Side-chain replacements in a minibinder against GlcG

The target is the GlcG protein: MKTLSFFFGASILALASSSAFAATHQQLDNAQALQVISSVKASLAAQKSFGCVAVVDVSGTLLAFERLDGAPLGCVDASIGKARTSALYRAPSVKFMERLQKGENTVLEIPHAVALGGGYPLTLNGEVVGAVGVSTPVQALDNQASETAAQALK

The starting design is a 74-residue minibinder: MSMRERAVERIIRVLGFDRYLAELLEEDAEEFLREYRANGRPDSDRGFTRYLALRFIEMYGVEAPDRLFLRLAQ

The site combines a helical stretch of the target, around M97 to E109, with loops carrying P72, L116 and P137, and nearby K82 and S135. The binder rests on it mainly through helix 3, with helices 2 and 4 contributing. Every structure and binding outcome here comes from computation, with no experiment behind it. Each mutant is made from, and compared with, the best design so far, called the template.

E58Q/M59Q alters neighbours in helix 3. Binder E58 forms a salt bridge with target K82 and a hydrogen bond to S135, while binder M59 lies against target P72 and P137. Computed binding goes down sharply, and no reliable pose emerges. Losing the charge, the hydrophobic packing or both could be responsible.

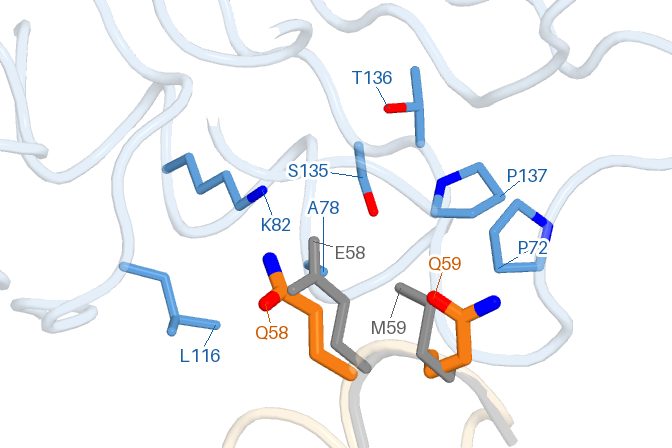
E58Q/M59Q overlaid on the template pose near target P72, K82, S135 and P137, with old side chains gray, new ones orange and target residues blue. Each close-up shows one of several predicted models, with close polar atoms joined by dashes; the text follows the consensus of the predictions, so the two can differ.

In G61L/F69M, the binder's loop glycine grazes target L73 and G74, and its helix 4 phenylalanine rests on target L108. This mutant is predicted to bind worse. Its placement is uncertain, but leucine may strain the loop, or methionine may cover L108 less well.

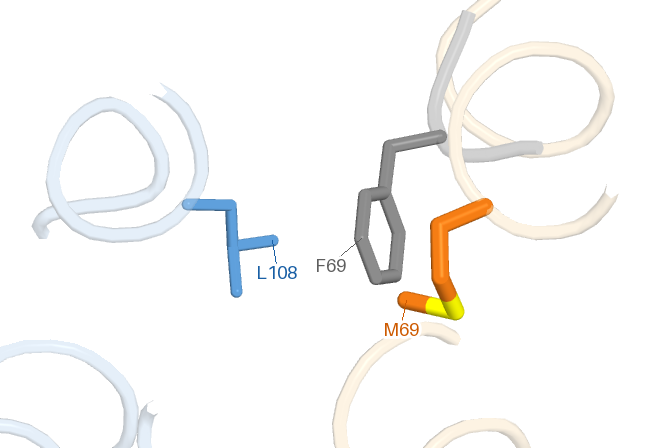
F69M overlaid on the template pose beside target L108.

E35K/R50M replaces a helix 2 glutamate at the fringe of target Q101 and Q139, and a helix 3 arginine lying on target N105 and L108. The modelled interface deteriorates badly. Without a dependable pose, the contacts cannot say which replacement matters.

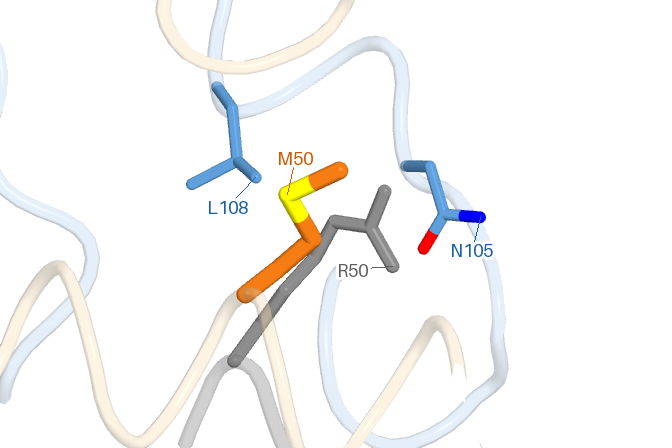
R50M with target N105 and L108.

R55H/E58Q again neutralizes the partner of target K82, and shortens binder R55, which touches target L116 and hydrogen-bonds to the P137 backbone. Predicted binding is far worse, with no settled pose. Histidine probably lacks arginine's reach, although E58Q could account for the loss by itself.

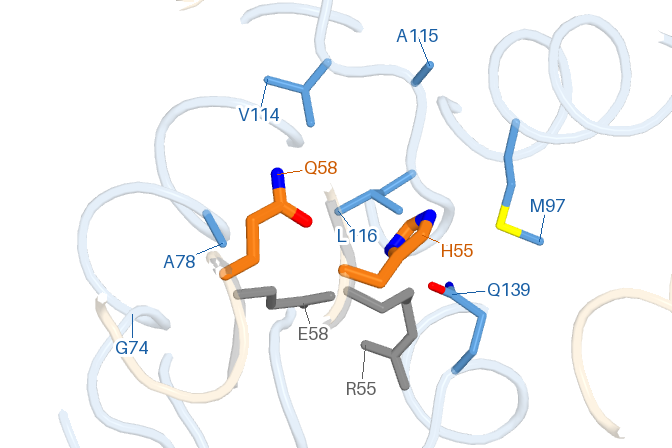
R55H/E58Q overlaid on the template pose near target A78, M97, L116 and Q139.

R41Y/E58L changes a binder loop arginine that leans on target Q101 and K102, along with the same glutamate. Computed binding goes down steeply, and the binder cannot be placed with confidence. One likely cause is that leucine offers no polar partner to target K82 or S135.

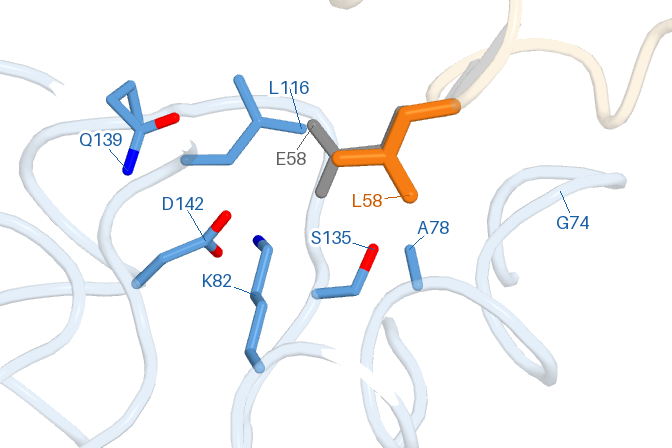
E58L overlaid on the template pose among target A78, K82, L116 and S135.

R50Q/Y60L takes the arginine from beside target N105 and L108, and replaces a tyrosine that only brushes target L73 and G74. The modelled interface deteriorates. No trustworthy pose is available to explain why.

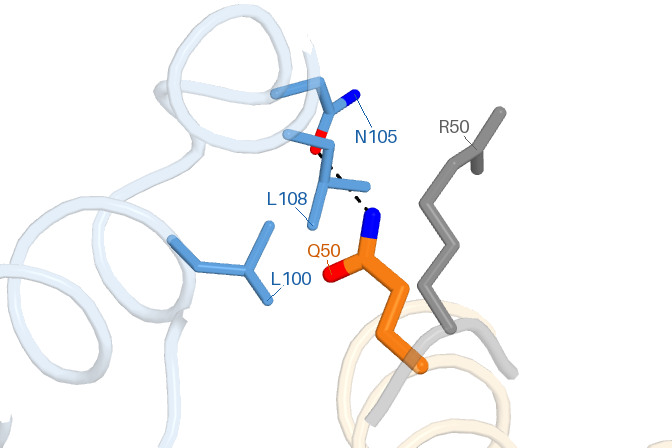
R50Q with target L100, N105 and L108.

With R41L/M59Q, the binder gives up the arginine on target Q101 and K102 and the methionine on target P72 and P137. It is predicted to bind much worse and finds no convincing pose. Both mutants containing M59Q fare poorly, suggesting that these prolines prefer a nonpolar neighbour, though neither isolates the replacement.

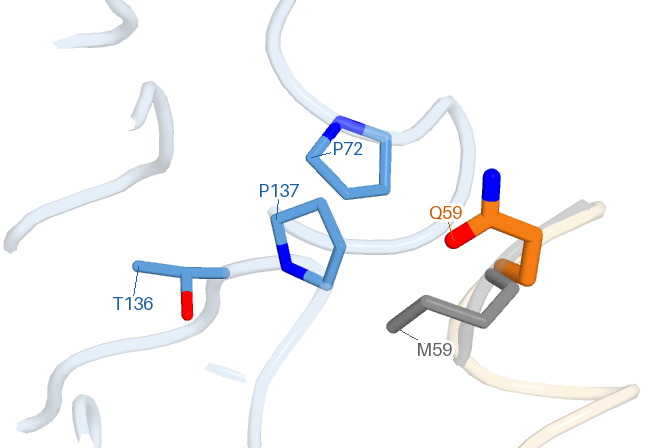
M59Q with target P72, T136 and P137.

Y36L/G61L puts leucines in place of a helix 2 tyrosine against target Q101 and the glycine near target L73 and G74. The modelled interface deteriorates severely, leaving the pose unresolved. Glycine may allow a loop shape that leucine resists, but the missing tyrosine could matter too.

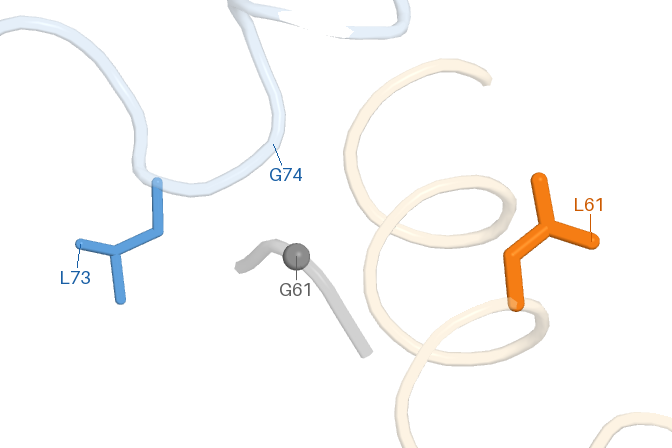
G61L overlaid on the template pose beside target L73 and G74.

E35R/F69V exchanges the glutamate bordering target Q101 and Q139 and the ring on target L108. Computed binding goes far down, again without a reliable pose. A positive charge may be unwelcome at binder position 35, and valine may be too short to reach L108.

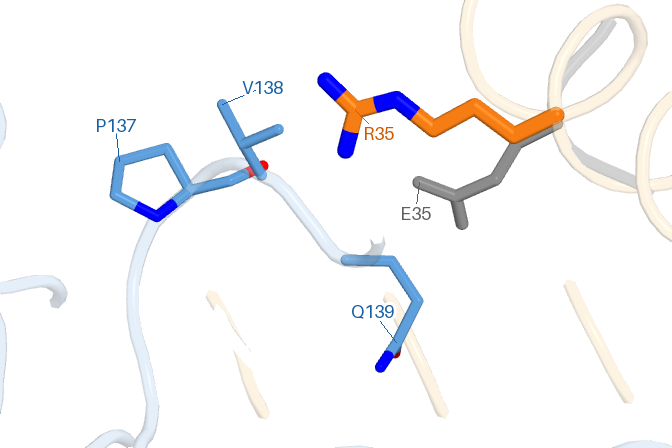
E35R overlaid on the template pose near target P137, V138 and Q139.

E31Y/R41F replaces a helix 2 glutamate with no lasting target contact and the loop arginine on target Q101 and K102. The modelled interface improves greatly, and this mutant becomes the template. Binder Y31 hydrogen-bonds to the target P137 backbone, and F41 settles against target M97 and Q101. Hydrogen bonds also appear from binder E35, G47 and R50 to target Q139, Q101 and N105 respectively, while binder Y36 leaves Q101 and R50 leaves L108. Tyrosine's reach and an aromatic ring against methionine plausibly both help, but their shares cannot be separated.

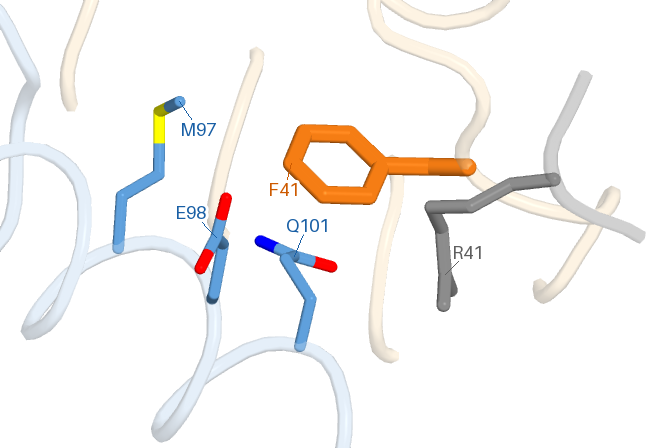
R41F, with the two binders superimposed, beside target M97, E98 and Q101.

E35S/R46N shortens binder E35, now hydrogen-bonded to the target Q139 backbone, and R46, which skims target N105. The mutant is predicted to bind worse. Serine hardly reaches Q139 and asparagine makes no steady contact. A new salt bridge from binder R55 to target D142 apparently fails to compensate.

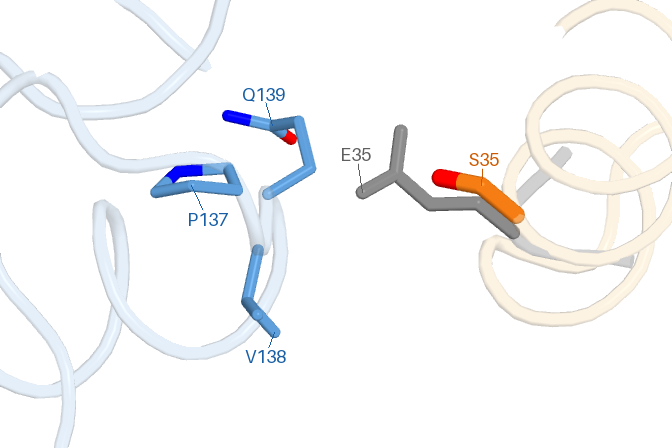
E35S with target P137, V138 and Q139.

R50W/E58Y puts large rings where arginine meets target L100 and N105 and glutamate meets target K82 and S135. Computed binding goes down heavily, and no clear pose remains. Glutamine, leucine and tyrosine at binder position 58 have all accompanied large losses, which points to a need for the carboxylate.

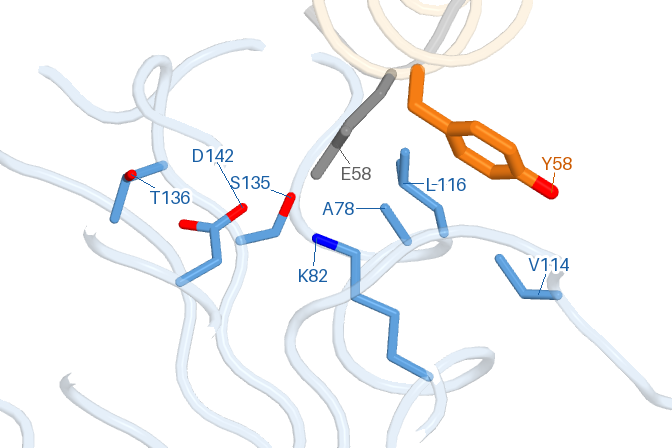
E58Y among target A78, K82, L116, S135 and D142.

N39E/F41L changes a helix 2 asparagine in slight contact with target M97 and Q139, and the phenylalanine on target M97 and Q101. The modelled interface deteriorates greatly. Binder E39 lies against Q139, but L41 retains only Q101, so uncovering the methionine is a likely cost.

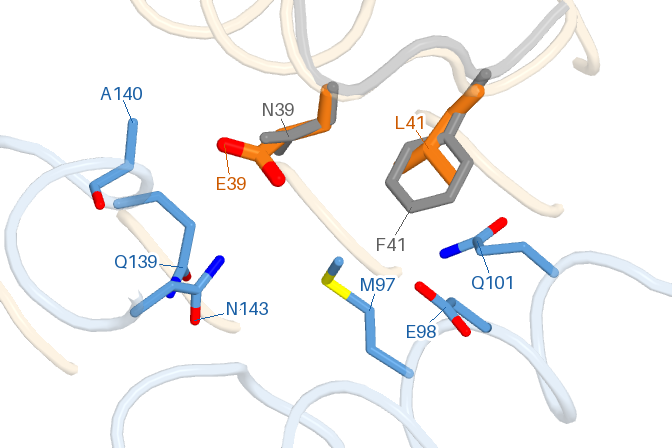
N39E/F41L with target M97, E98, Q101 and Q139.

N39F/L70R replaces that same asparagine and a helix 4 leucine that scarcely meets target E109. This mutant is predicted to bind better, and both replacements join the template. Binder F39 covers target M97 and Q139, while R70 forms a salt bridge with E109. The gain could come from burying the methionine further, from pairing the charges, or both.

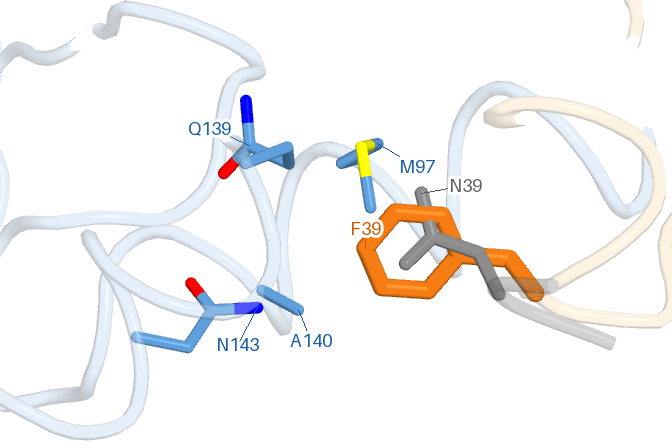
N39F with target M97, Q139, A140 and N143.

R50Y/R55M removes two binder arginines: R50 hydrogen-bonds to target N105 and the L100 backbone, and R55 to the target P137 backbone. Computed binding goes down sharply, with no credible pose. Methionine cannot supply the bond to P137, and tyrosine may be too bulky beside L100.

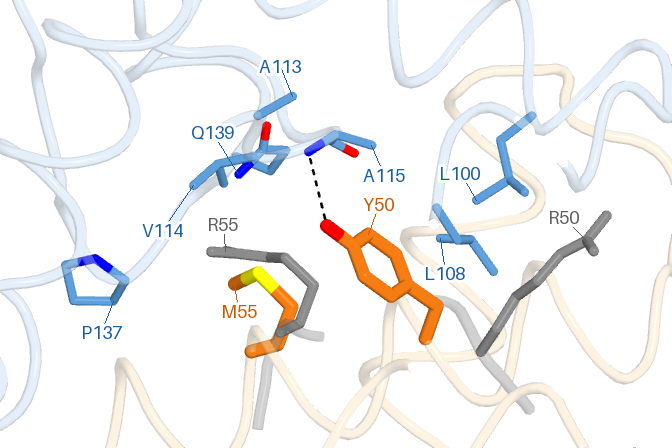
R50Y/R55M near target L100, L108, P137 and Q139.

G47A/R50A changes the helix 3 glycine whose backbone bonds to target Q101, and the arginine on target L100 and N105. Predicted binding is essentially unchanged, so the template stays. The alanines rest on Q101 and L100 without the former hydrogen bonds, and the binder's R70 salt bridge is lost. New contacts from binder F39, L54 and A73 to target A140, A115 and N105 may offset this. Arginine thus seems dispensable at position 50.

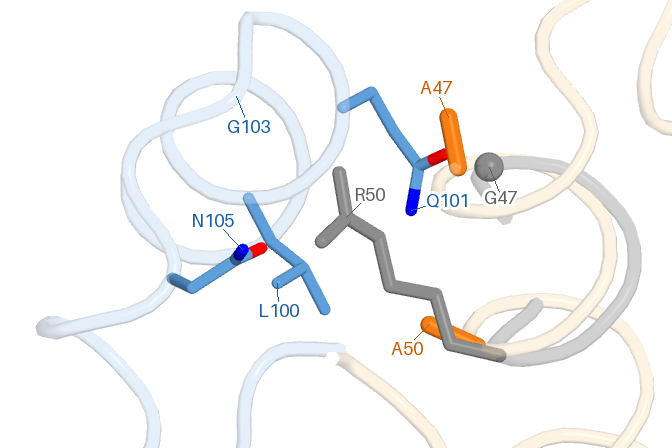
G47A/R50A with target L100, Q101, G103 and N105.

R50K/L54F alters that arginine along with binder L54, which sits on target L116. The modelled interface deteriorates. Lysine preserves the arginine's contacts, and phenylalanine adds target L100, L108 and A115, so the contacts alone do not explain the decline. The ring may crowd a space that suits leucine.

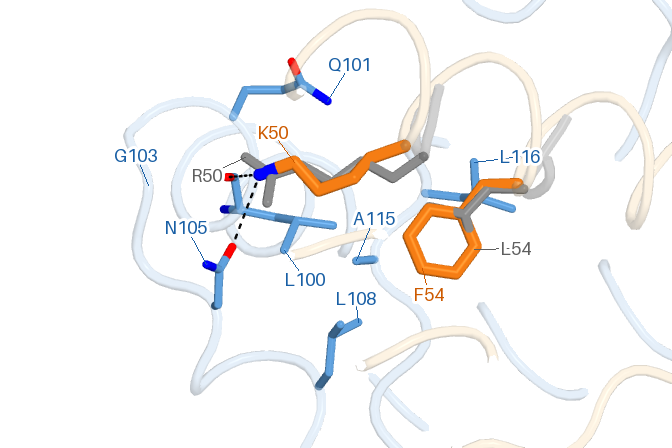
R50K/L54F among target L100, N105, L108, A115 and L116.

In F41H/I57F, the outgoing binder residues are the phenylalanine on target M97 and Q101 and an isoleucine just touching target G74. The mutant is predicted to bind far worse, and its pose is uncertain. Histidine may be too polar for M97, or the new ring may fit poorly in helix 3.

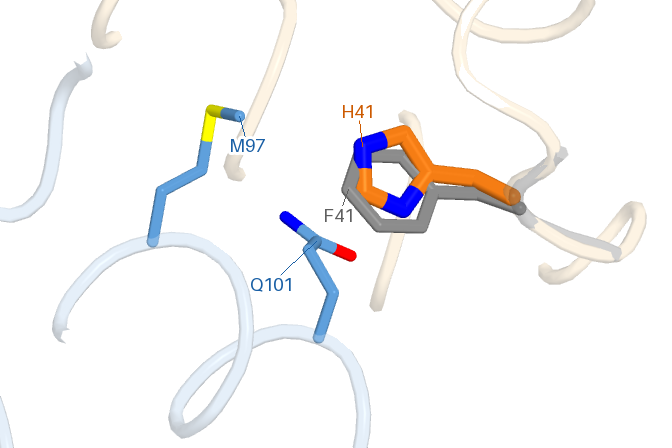
F41H overlaid on the template pose beside target M97 and Q101.

R50I/D66R replaces the arginine bonded to target L100 and N105 and a helix 4 aspartate with no persistent target contact. Computed binding goes up, making this the template. Binder I50 keeps the packing against L100, and R66 hydrogen-bonds to the target L108 backbone. Binder R46 now bonds to the L100 backbone and touches target G103, while binder Y36 bonds to target Q101. R46 seems to take over the polar role of R50, though the gain cannot be assigned to either replacement alone.

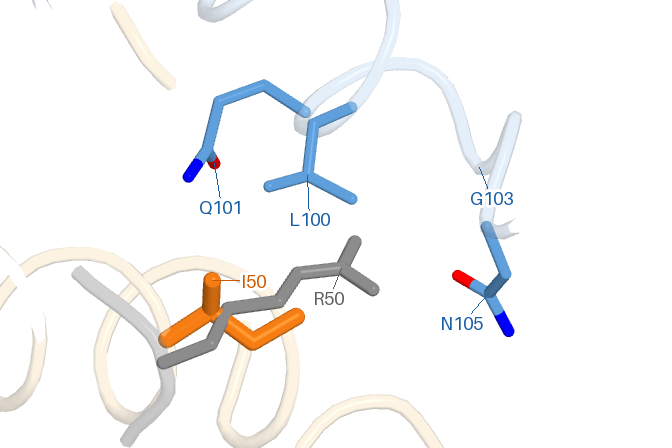
R50I with target L100, Q101, G103 and N105.

The best design overall, predicted to bind far better than the start, carries E31Y/N39F/R41F/R50I/D66R/L70R: MSMRERAVERIIRVLGFDRYLAELLEEDAEYFLREYRAFGFPDSDRGFTIYLALRFIEMYGVEAPRRLFRRLAQ

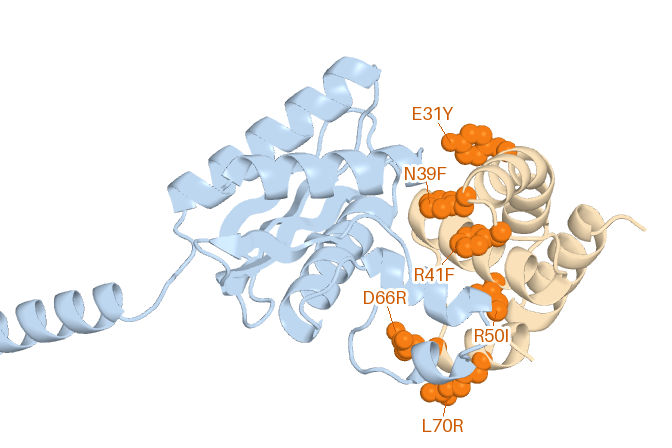
The whole final complex, with the target pale blue, the binder pale orange and side chains that differ from the start as orange spheres.

The predictions favor a binder anchored through helix 3, although paired replacements make each positional preference an inference. That anchor has glutamate at 58 for target K82 and S135, methionine at 59 against target P72 and P137, arginine at 55 for the P137 backbone, and leucine at 54 on target L116. Binder position 50 accommodates isoleucine or alanine against target L100.

Around this core, the models favor covering target M97 with aromatic rings, namely binder F39, F41 and Y51. They also favor long polar side chains that reach exposed target backbone, as binder Y31, E35 and R66 do at P137, Q139 and L108. In helix 4, binder F69 covers target L108 and R70 pairs with target E109.

The predictions argue against removing the charge at binder positions 55 or 58, putting polar side chains at 41 or 59, or shortening or reversing the charge of E35. They also disfavor giving up the rings at 36, 41 or 69, replacing G61 with leucine, and adding bulky aromatics at 50, 54 or 57.